The starting design is a 92-residue helical minibinder set against a two-component transcriptional regulator from Acetobacteraceae, possibly just one domain of it.

Target: MRILLVEDEFLIRLTLAEALTDAGYDVLEAESGDQALGVLEQDPSIRVLLTDIQLPGQLNGLALASKARATRPALPVIYMTGRPDTMADTTQGNLDAFIAKPYLPSQVAATVRRLTEE

Starting design: SRLRERLREMRDEMPEEFSSIEDARRHFEDSIERILEVFEPNGGPADELEERLEEADDPDEYLDVIEELVLRFFDLFGSDDRRRRRRRRRRR

Backbone model:
């Protein structure tokens, strides 16, 4: 299963990518919302978007997810956020998940597993 | 470990970022701060590693400390993975 991980901080992105790879996922990485959109356009096999909400540039994680869902309305999205309670009121459904900062790396892997298991 | 291999590959692909201790510090400063913020509430060794990062004299020493920082961060992430590995070993 292929996951797109969007995280602007290199060491965080490296560590999450390796942890998800060890859990058996195929991980693509992006460091910005704009880069992430390019990857999504080129790879229709991506099954999950895992993104920080705060990203550099014009496209934060919420805007990224909205644009990705314009062509992939059923794409599961996991948001990493400092304000998870606020996000629970603004986005809903079985396709969204939120991970509070500061997070344990194990929470990320568990959340991916929950959203991608049938 | 593949983390060690990836860090060495990164160093080879970014020789300018590791040409001096100042360049290495500048490159990793933000990532280190975020990892240390995770360590504090979760019992990680934030003070020890921060001191060693400040004391590093050259890029190779700094990278050795970065490797340990990443492995300790991975340990927090991998607690579920360690449980899965133990269950697989028992089934063998």
């Amino acid at each position: 299963m292929r996951i797109l991980l969007v995280e602007d901080e290199f060491l965080i992105r490296l560590t999450l990518a390796e942890a998800l790879t060890d859990a058996g996922y195929d991980v693509l990485e992006a460091e910005s919302g704009d880069q992430a959109l390019g990857v999504l356009e080129q790879d229709p096999s991506i099954r999950v978007l895992l993104t920080d909400i705060q990203l550099p540039g014009q496209l934060n994680g919420l805007a990224l997810a909205s644009k990705a869902r314009a062509t992939r309305p059923a794409l599961p999205v996991i948001y990493m956020t400092g304000r998870p309670d606020t996000m629970a009121d603004t986005t809903q459904g079985n396709l969204d998940a939120f991970i509070a900062k500061p997070y344990l790396p194990s929470q990320v892997a568990a959340t991916v597993r929950r959203l991608t298991e049938e | 470990s593949r983390l060690r291999e990836r860090l060495r590959e990164m160093r080879d692909e970014m020789p300018e970022e590791f040409s001096s201790i100042e360049d290495a510090r500048r490159h990793f400063e933000d990532s280190i701060e975020r990892i240390l913020e995770v360590f504090e509430p979760n019992g990680g060794p934030a003070d020890e590693l921060e001191e060693r990062l400040e004391e590093a004299d050259d890029p190779d020493e700094y990278l050795d400390v970065i490797e340990e920082l990443v492995l300790r961060f991975f340990d927090l992430f991998g607690s579920d993975d360690r449980r899965r590995r133990r269950r697989r070993r028992r089934r063998r």

Binder helix 1 lies along target F10 and L14, with arginines reaching target E18, D22 and E29. Helix 2 meets target E9, L11 and I12, while helix 4 covers target L11, T15 and P105. All structures and binding effects here are computed, not measured.

Each mutant is compared with the parent, the best design so far. Residues belong to the binder unless marked as the target's.

## Mutant 1

Q: What does R6N+S31E+V70T do?

A: Predicted binding is essentially unchanged. In helix 1, N6 keeps contact with target L14 but loses the salt bridge to target E29. In helix 4, T70 only grazes target L11. In helix 2, E31 hydrogen-bonds to the backbone of target F10, L11 and I12, but puts a negative charge beside target E9. Gains and losses may cancel, and the parent stays.

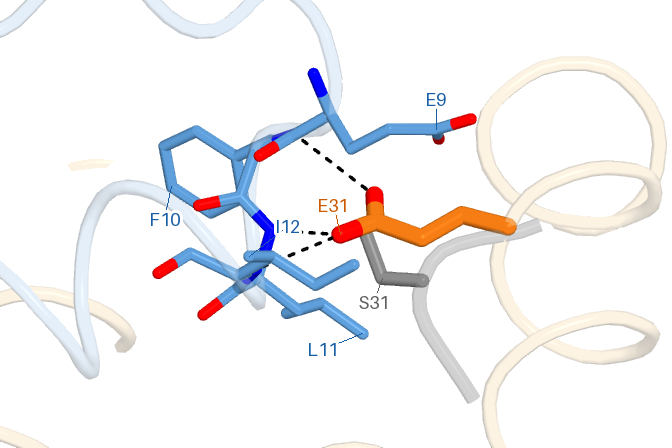
S31E near target E9, F10, L11 and I12, with the old side chain gray, the new one orange and target residues blue. Throughout, dashed lines are the polar contacts of just the one model drawn; the text follows the consensus of the predictions, so the two can differ.

## Mutant 2

Q: How does R2M+F73Y fare?

A: Computed binding goes up, and both mutations are kept. M2 gives up helix 1's salt bridges to target E18 and D22. Y73, in helix 4, stays against target T15 but loses target I12 and P105. These losses do not explain the gain, and neither mutation can be credited alone.

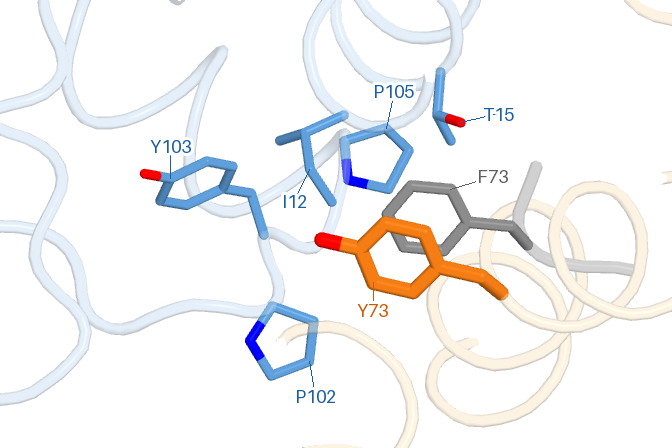
F73Y with target I12, T15 and P105.

## Mutant 3

Q: What follows from R25K+R34F+R72E?

A: The set is predicted to be tolerated, without displacing the parent. In helix 2, F34 trades salt bridges with target E7 and D52 for packing against target K101 and Y103, and keeps target I12. Removing a positive charge beside that lysine may offset the loss. Positions 25 and 72 make no lasting target contact.

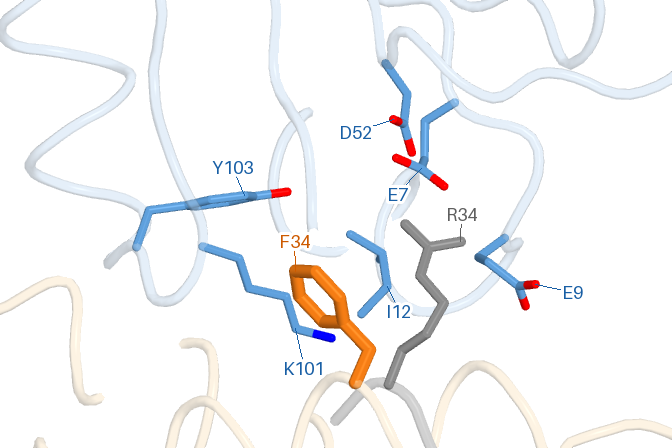
R34F among target E7, I12, D52, K101 and Y103.

## Mutant 4

Q: What is the effect of M2R+L3Y+S31M?

A: Predicted affinity is lower, and the mutant cannot be placed reliably. In the parent, L3 rests against target L14 and E18, and S31 hydrogen-bonds to target E9. Larger side chains may fit these sites poorly, though the return to R2 could also contribute.

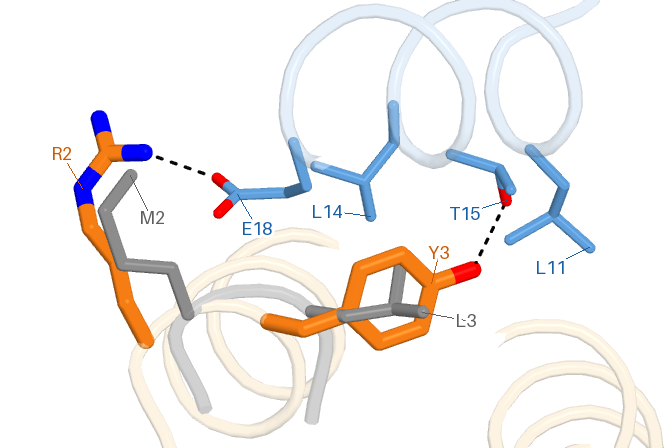
L3Y and M2R near target L14, T15 and E18.

## Mutant 5

Q: How does L3F+R6Q+R34L compare?

A: Computed binding goes down, and the new contacts are too uncertain to read. The mutations remove the arginines that pair with target E29, E7 and D52, and again put a ring at position 3, beside target L14. Either could be costly.

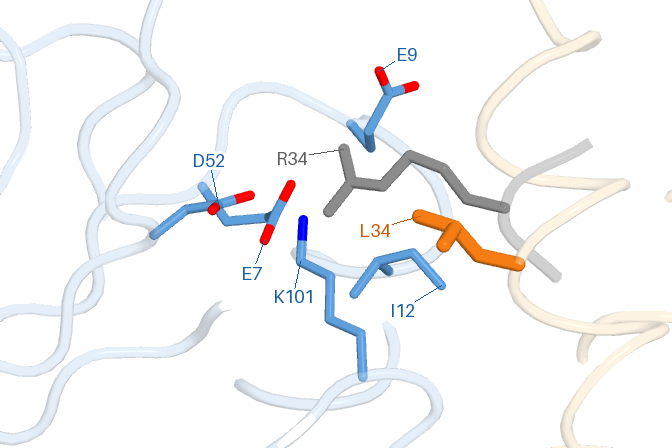
R34L with target E7, E9, I12, D52 and K101.

## Mutant 6

Q: What happens with R34Q+I66V?

A: Predicted affinity holds about level, so the parent remains. Q34 loses the salt bridges but still touches target I12, and the smaller V66 in helix 4 still reaches target L11. The charge at position 34 appears dispensable here.

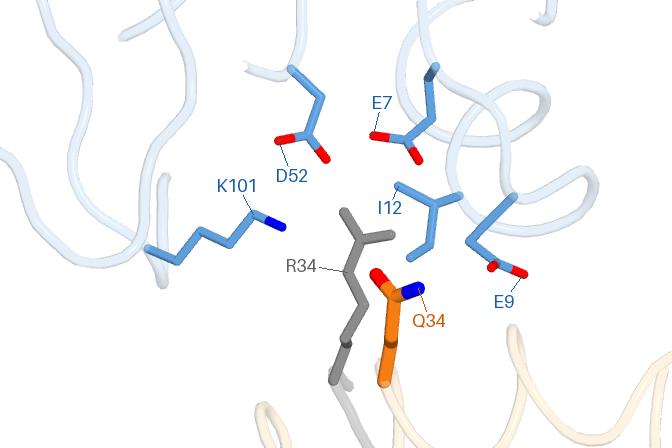
R34Q beside target E7, I12 and D52.

## Mutant 7

Q: What comes of F28L+V38F+Y73H?

A: The combination is predicted to be severely damaging, leaving no dependable model of the complex. In the parent, F28 and V38 in helix 2 meet target L11 and P102, and Y73 meets target T15. Reshaping all three may spoil the fit, but the blame cannot be divided.

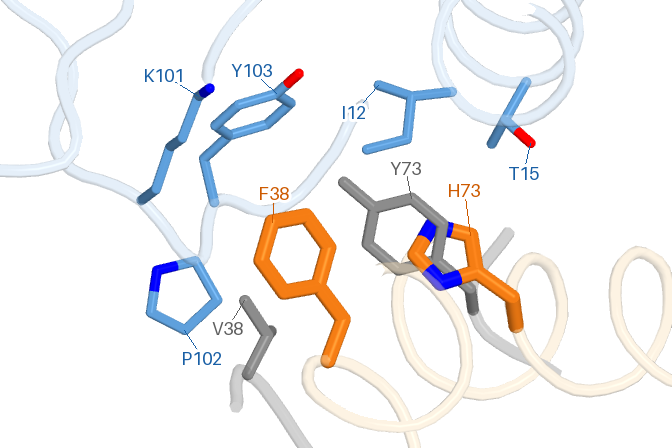
V38F and Y73H near target I12, T15, P102 and Y103.

## Mutant 8

Q: Where does M10N+V38I lead?

A: Predicted binding is reduced, and the placement becomes uncertain. M10 in helix 1 lies against target F10, a ring that a short polar asparagine would probably cover less well. The extra bulk of I38 near target P102 is another possible cause.

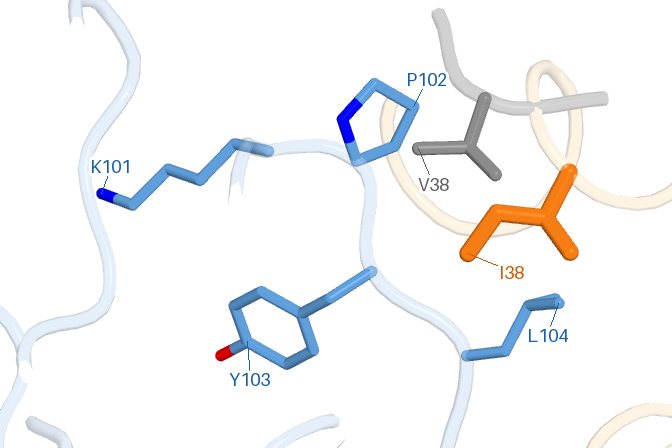
V38I beside target K101, P102, Y103 and L104.

## Mutant 9

Q: What does R6M+F77Y change?

A: Computed binding goes down sharply, with no trustworthy arrangement to inspect. M6 cannot form a salt bridge with target E29, and Y77 adds a hydroxyl where helix 4 brushes the nonpolar target L104 and P105. The parent's contacts do not explain so large a drop.

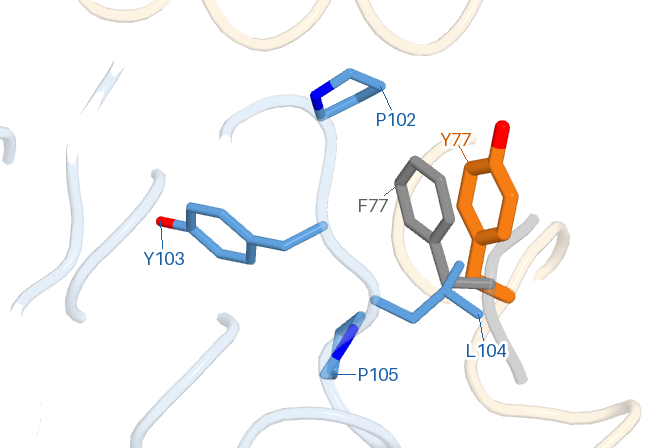
F77Y near target Y103, L104 and P105.

## Mutant 10

Q: What does R34F do alone?

A: Predicted binding is about the same, and the parent keeps R34. The ring lies against target I12, K101, P102 and Y103. With no other mutation present, this suggests that nonpolar packing can replace the salt bridges to target E7 and D52.

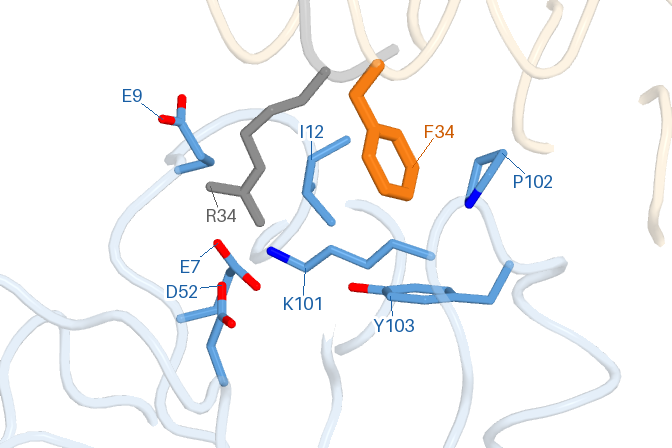
R34F with target E7, I12, D52, K101, P102 and Y103.

## Mutant 11

Q: How does S1N+R34M+I66V turn out?

A: These mutations are predicted to be tolerated, but are not carried forward. M34 exchanges its salt bridges for target P102 and Y103, keeping target I12, and V66 holds target L11. At the chain's start, N1 loses a faint contact with target E18. The binder shifts, bringing E37 against target P102.

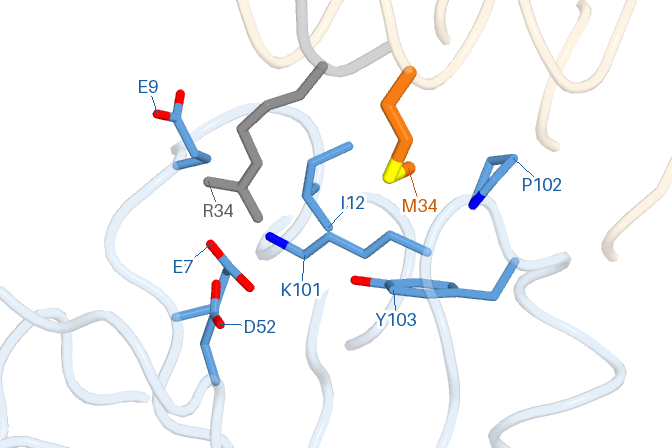
R34M near target I12, P102 and Y103.

## Mutant 12

Q: What results from E37Q+L49Y+E50R?

A: Predicted affinity is much higher, making this the new parent. Q37 in helix 2 only skims target P102, and positions 49 and 50 in helix 3 stay clear of the target. The binder repositions, however, and F77 gains a backbone-to-backbone hydrogen bond with target S106. The benefit may be indirect, perhaps through that shift or through shedding negative charge near an acidic target.

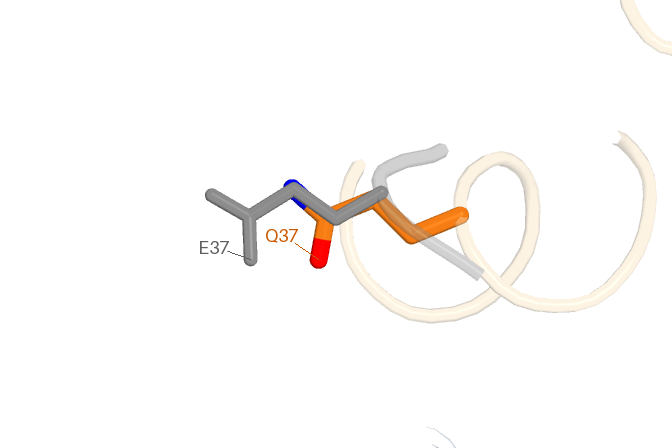
E37Q, with no target residue close enough to be drawn.

## Mutant 13

Q: What is the outcome of R6L+D81E?

A: The pair is predicted to be damaging. L6 retains target L14 but loses the salt bridge to target E29, while loop position 81 stays off the interface. The lost bridge is a plausible cause, although mutant 1, with other mutations and an earlier parent, absorbed the same loss.

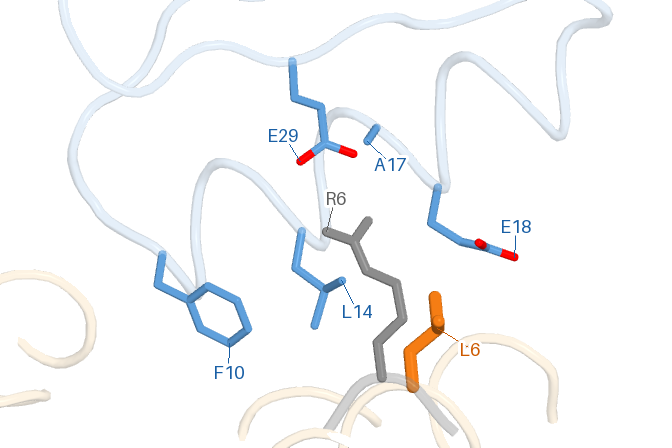
R6L with target L14 and E29.

## Mutant 14

Q: How does R11K+F28Y+D30S perform?

A: Predicted binding is improved, and all three are adopted. In helix 2, S30 turns a like-charge encounter with target E9 into a hydrogen bond, and S31 and R34 gain bonds to that same glutamate. Y28 still covers target L11, and position 11 makes no stable contact. Relieved repulsion is a likely reason, though D30S is not tested alone.

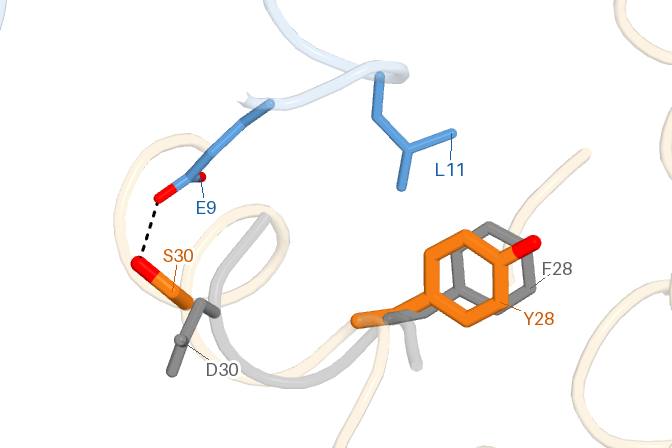
F28Y and D30S beside target E9 and L11.

## Mutant 15

Q: What about P41M?

A: Computed binding goes up, and M41 joins the parent. The proline in helix 2 has no steady hold on the target, whereas methionine reaches target P102, and F74 gains contact with target T15. A long nonpolar side chain seems to suit the target's proline ring, and removing the binder's proline may also steady the helix.

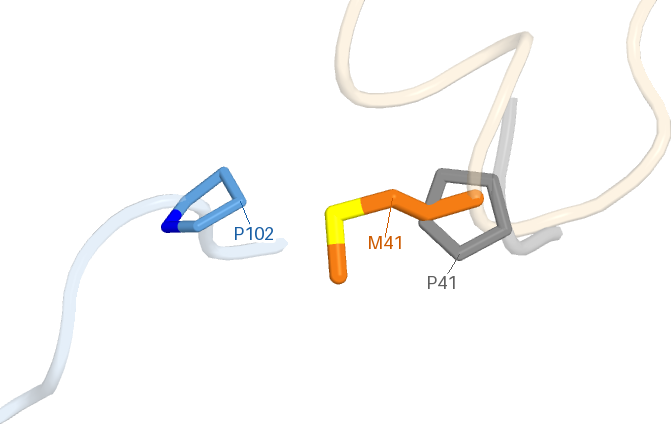
P41M next to target P102.

## Mutant 16

Q: What does S31A+R34F+P45N bring?

A: Predicted affinity is lower. A31 stays against target L11 and I12 but loses the hydrogen bond to target E9. F34 gives up salt bridges with target E7 and E9 and a hydrogen bond to target Y103. F74 loses target T15, and loop position 45 remains out of contact. Since R34F was neutral earlier, the cost may come from its companions, or from R34 mattering more in this parent.

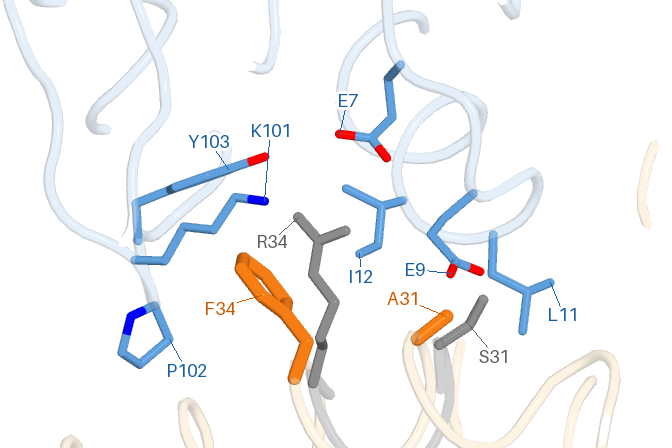
R34F and S31A among target E7, E9, L11, I12 and Y103.

## What the target wants

The best design is mutant 15, carrying R2M+R11K+F28Y+D30S+E37Q+P41M+L49Y+E50R+F73Y. Its predicted binding is greatly improved over the start, and its interface is modelled with confidence.

Final design: SMLRERLREMKDEMPEEFSSIEDARRHYESSIERILQVFEMNGGPADEYRERLEEADDPDEYLDVIEELVLRYFDLFGSDDRRRRRRRRRRR

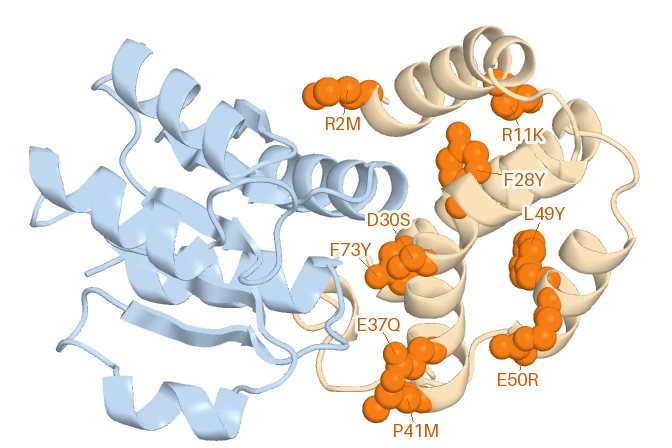
The final complex, with the target pale blue, the binder pale orange and side chains that differ from the start as orange spheres.

The predictions favor nonpolar cover for the target helix bearing F10, L11, I12 and L14. L3 and L7 meet target L14, M10 meets target F10, Y28, I66 and V70 surround target L11, and I35 meets target I12. Aromatic Y73, F74 and F77 span target T15, L104 and P105, with a backbone bond to target S106. M41 at target P102 is the only predicted gain traced to a single mutation.

Acidic target residues are served by hydrogen-bond donors and positive charge: S30 and S31 at target E9, R6 at target E29, and R34 at target E7 and E9. Position 34 is adaptable, accepting phenylalanine, glutamine or methionine in an earlier parent.

The predictions argue against aspartate at position 30, rings at 3, larger residues at 38, asparagine at 10, tyrosine at 77 and most replacements tried at 6. Each of these cautions rests on combined mutations, so all are tentative.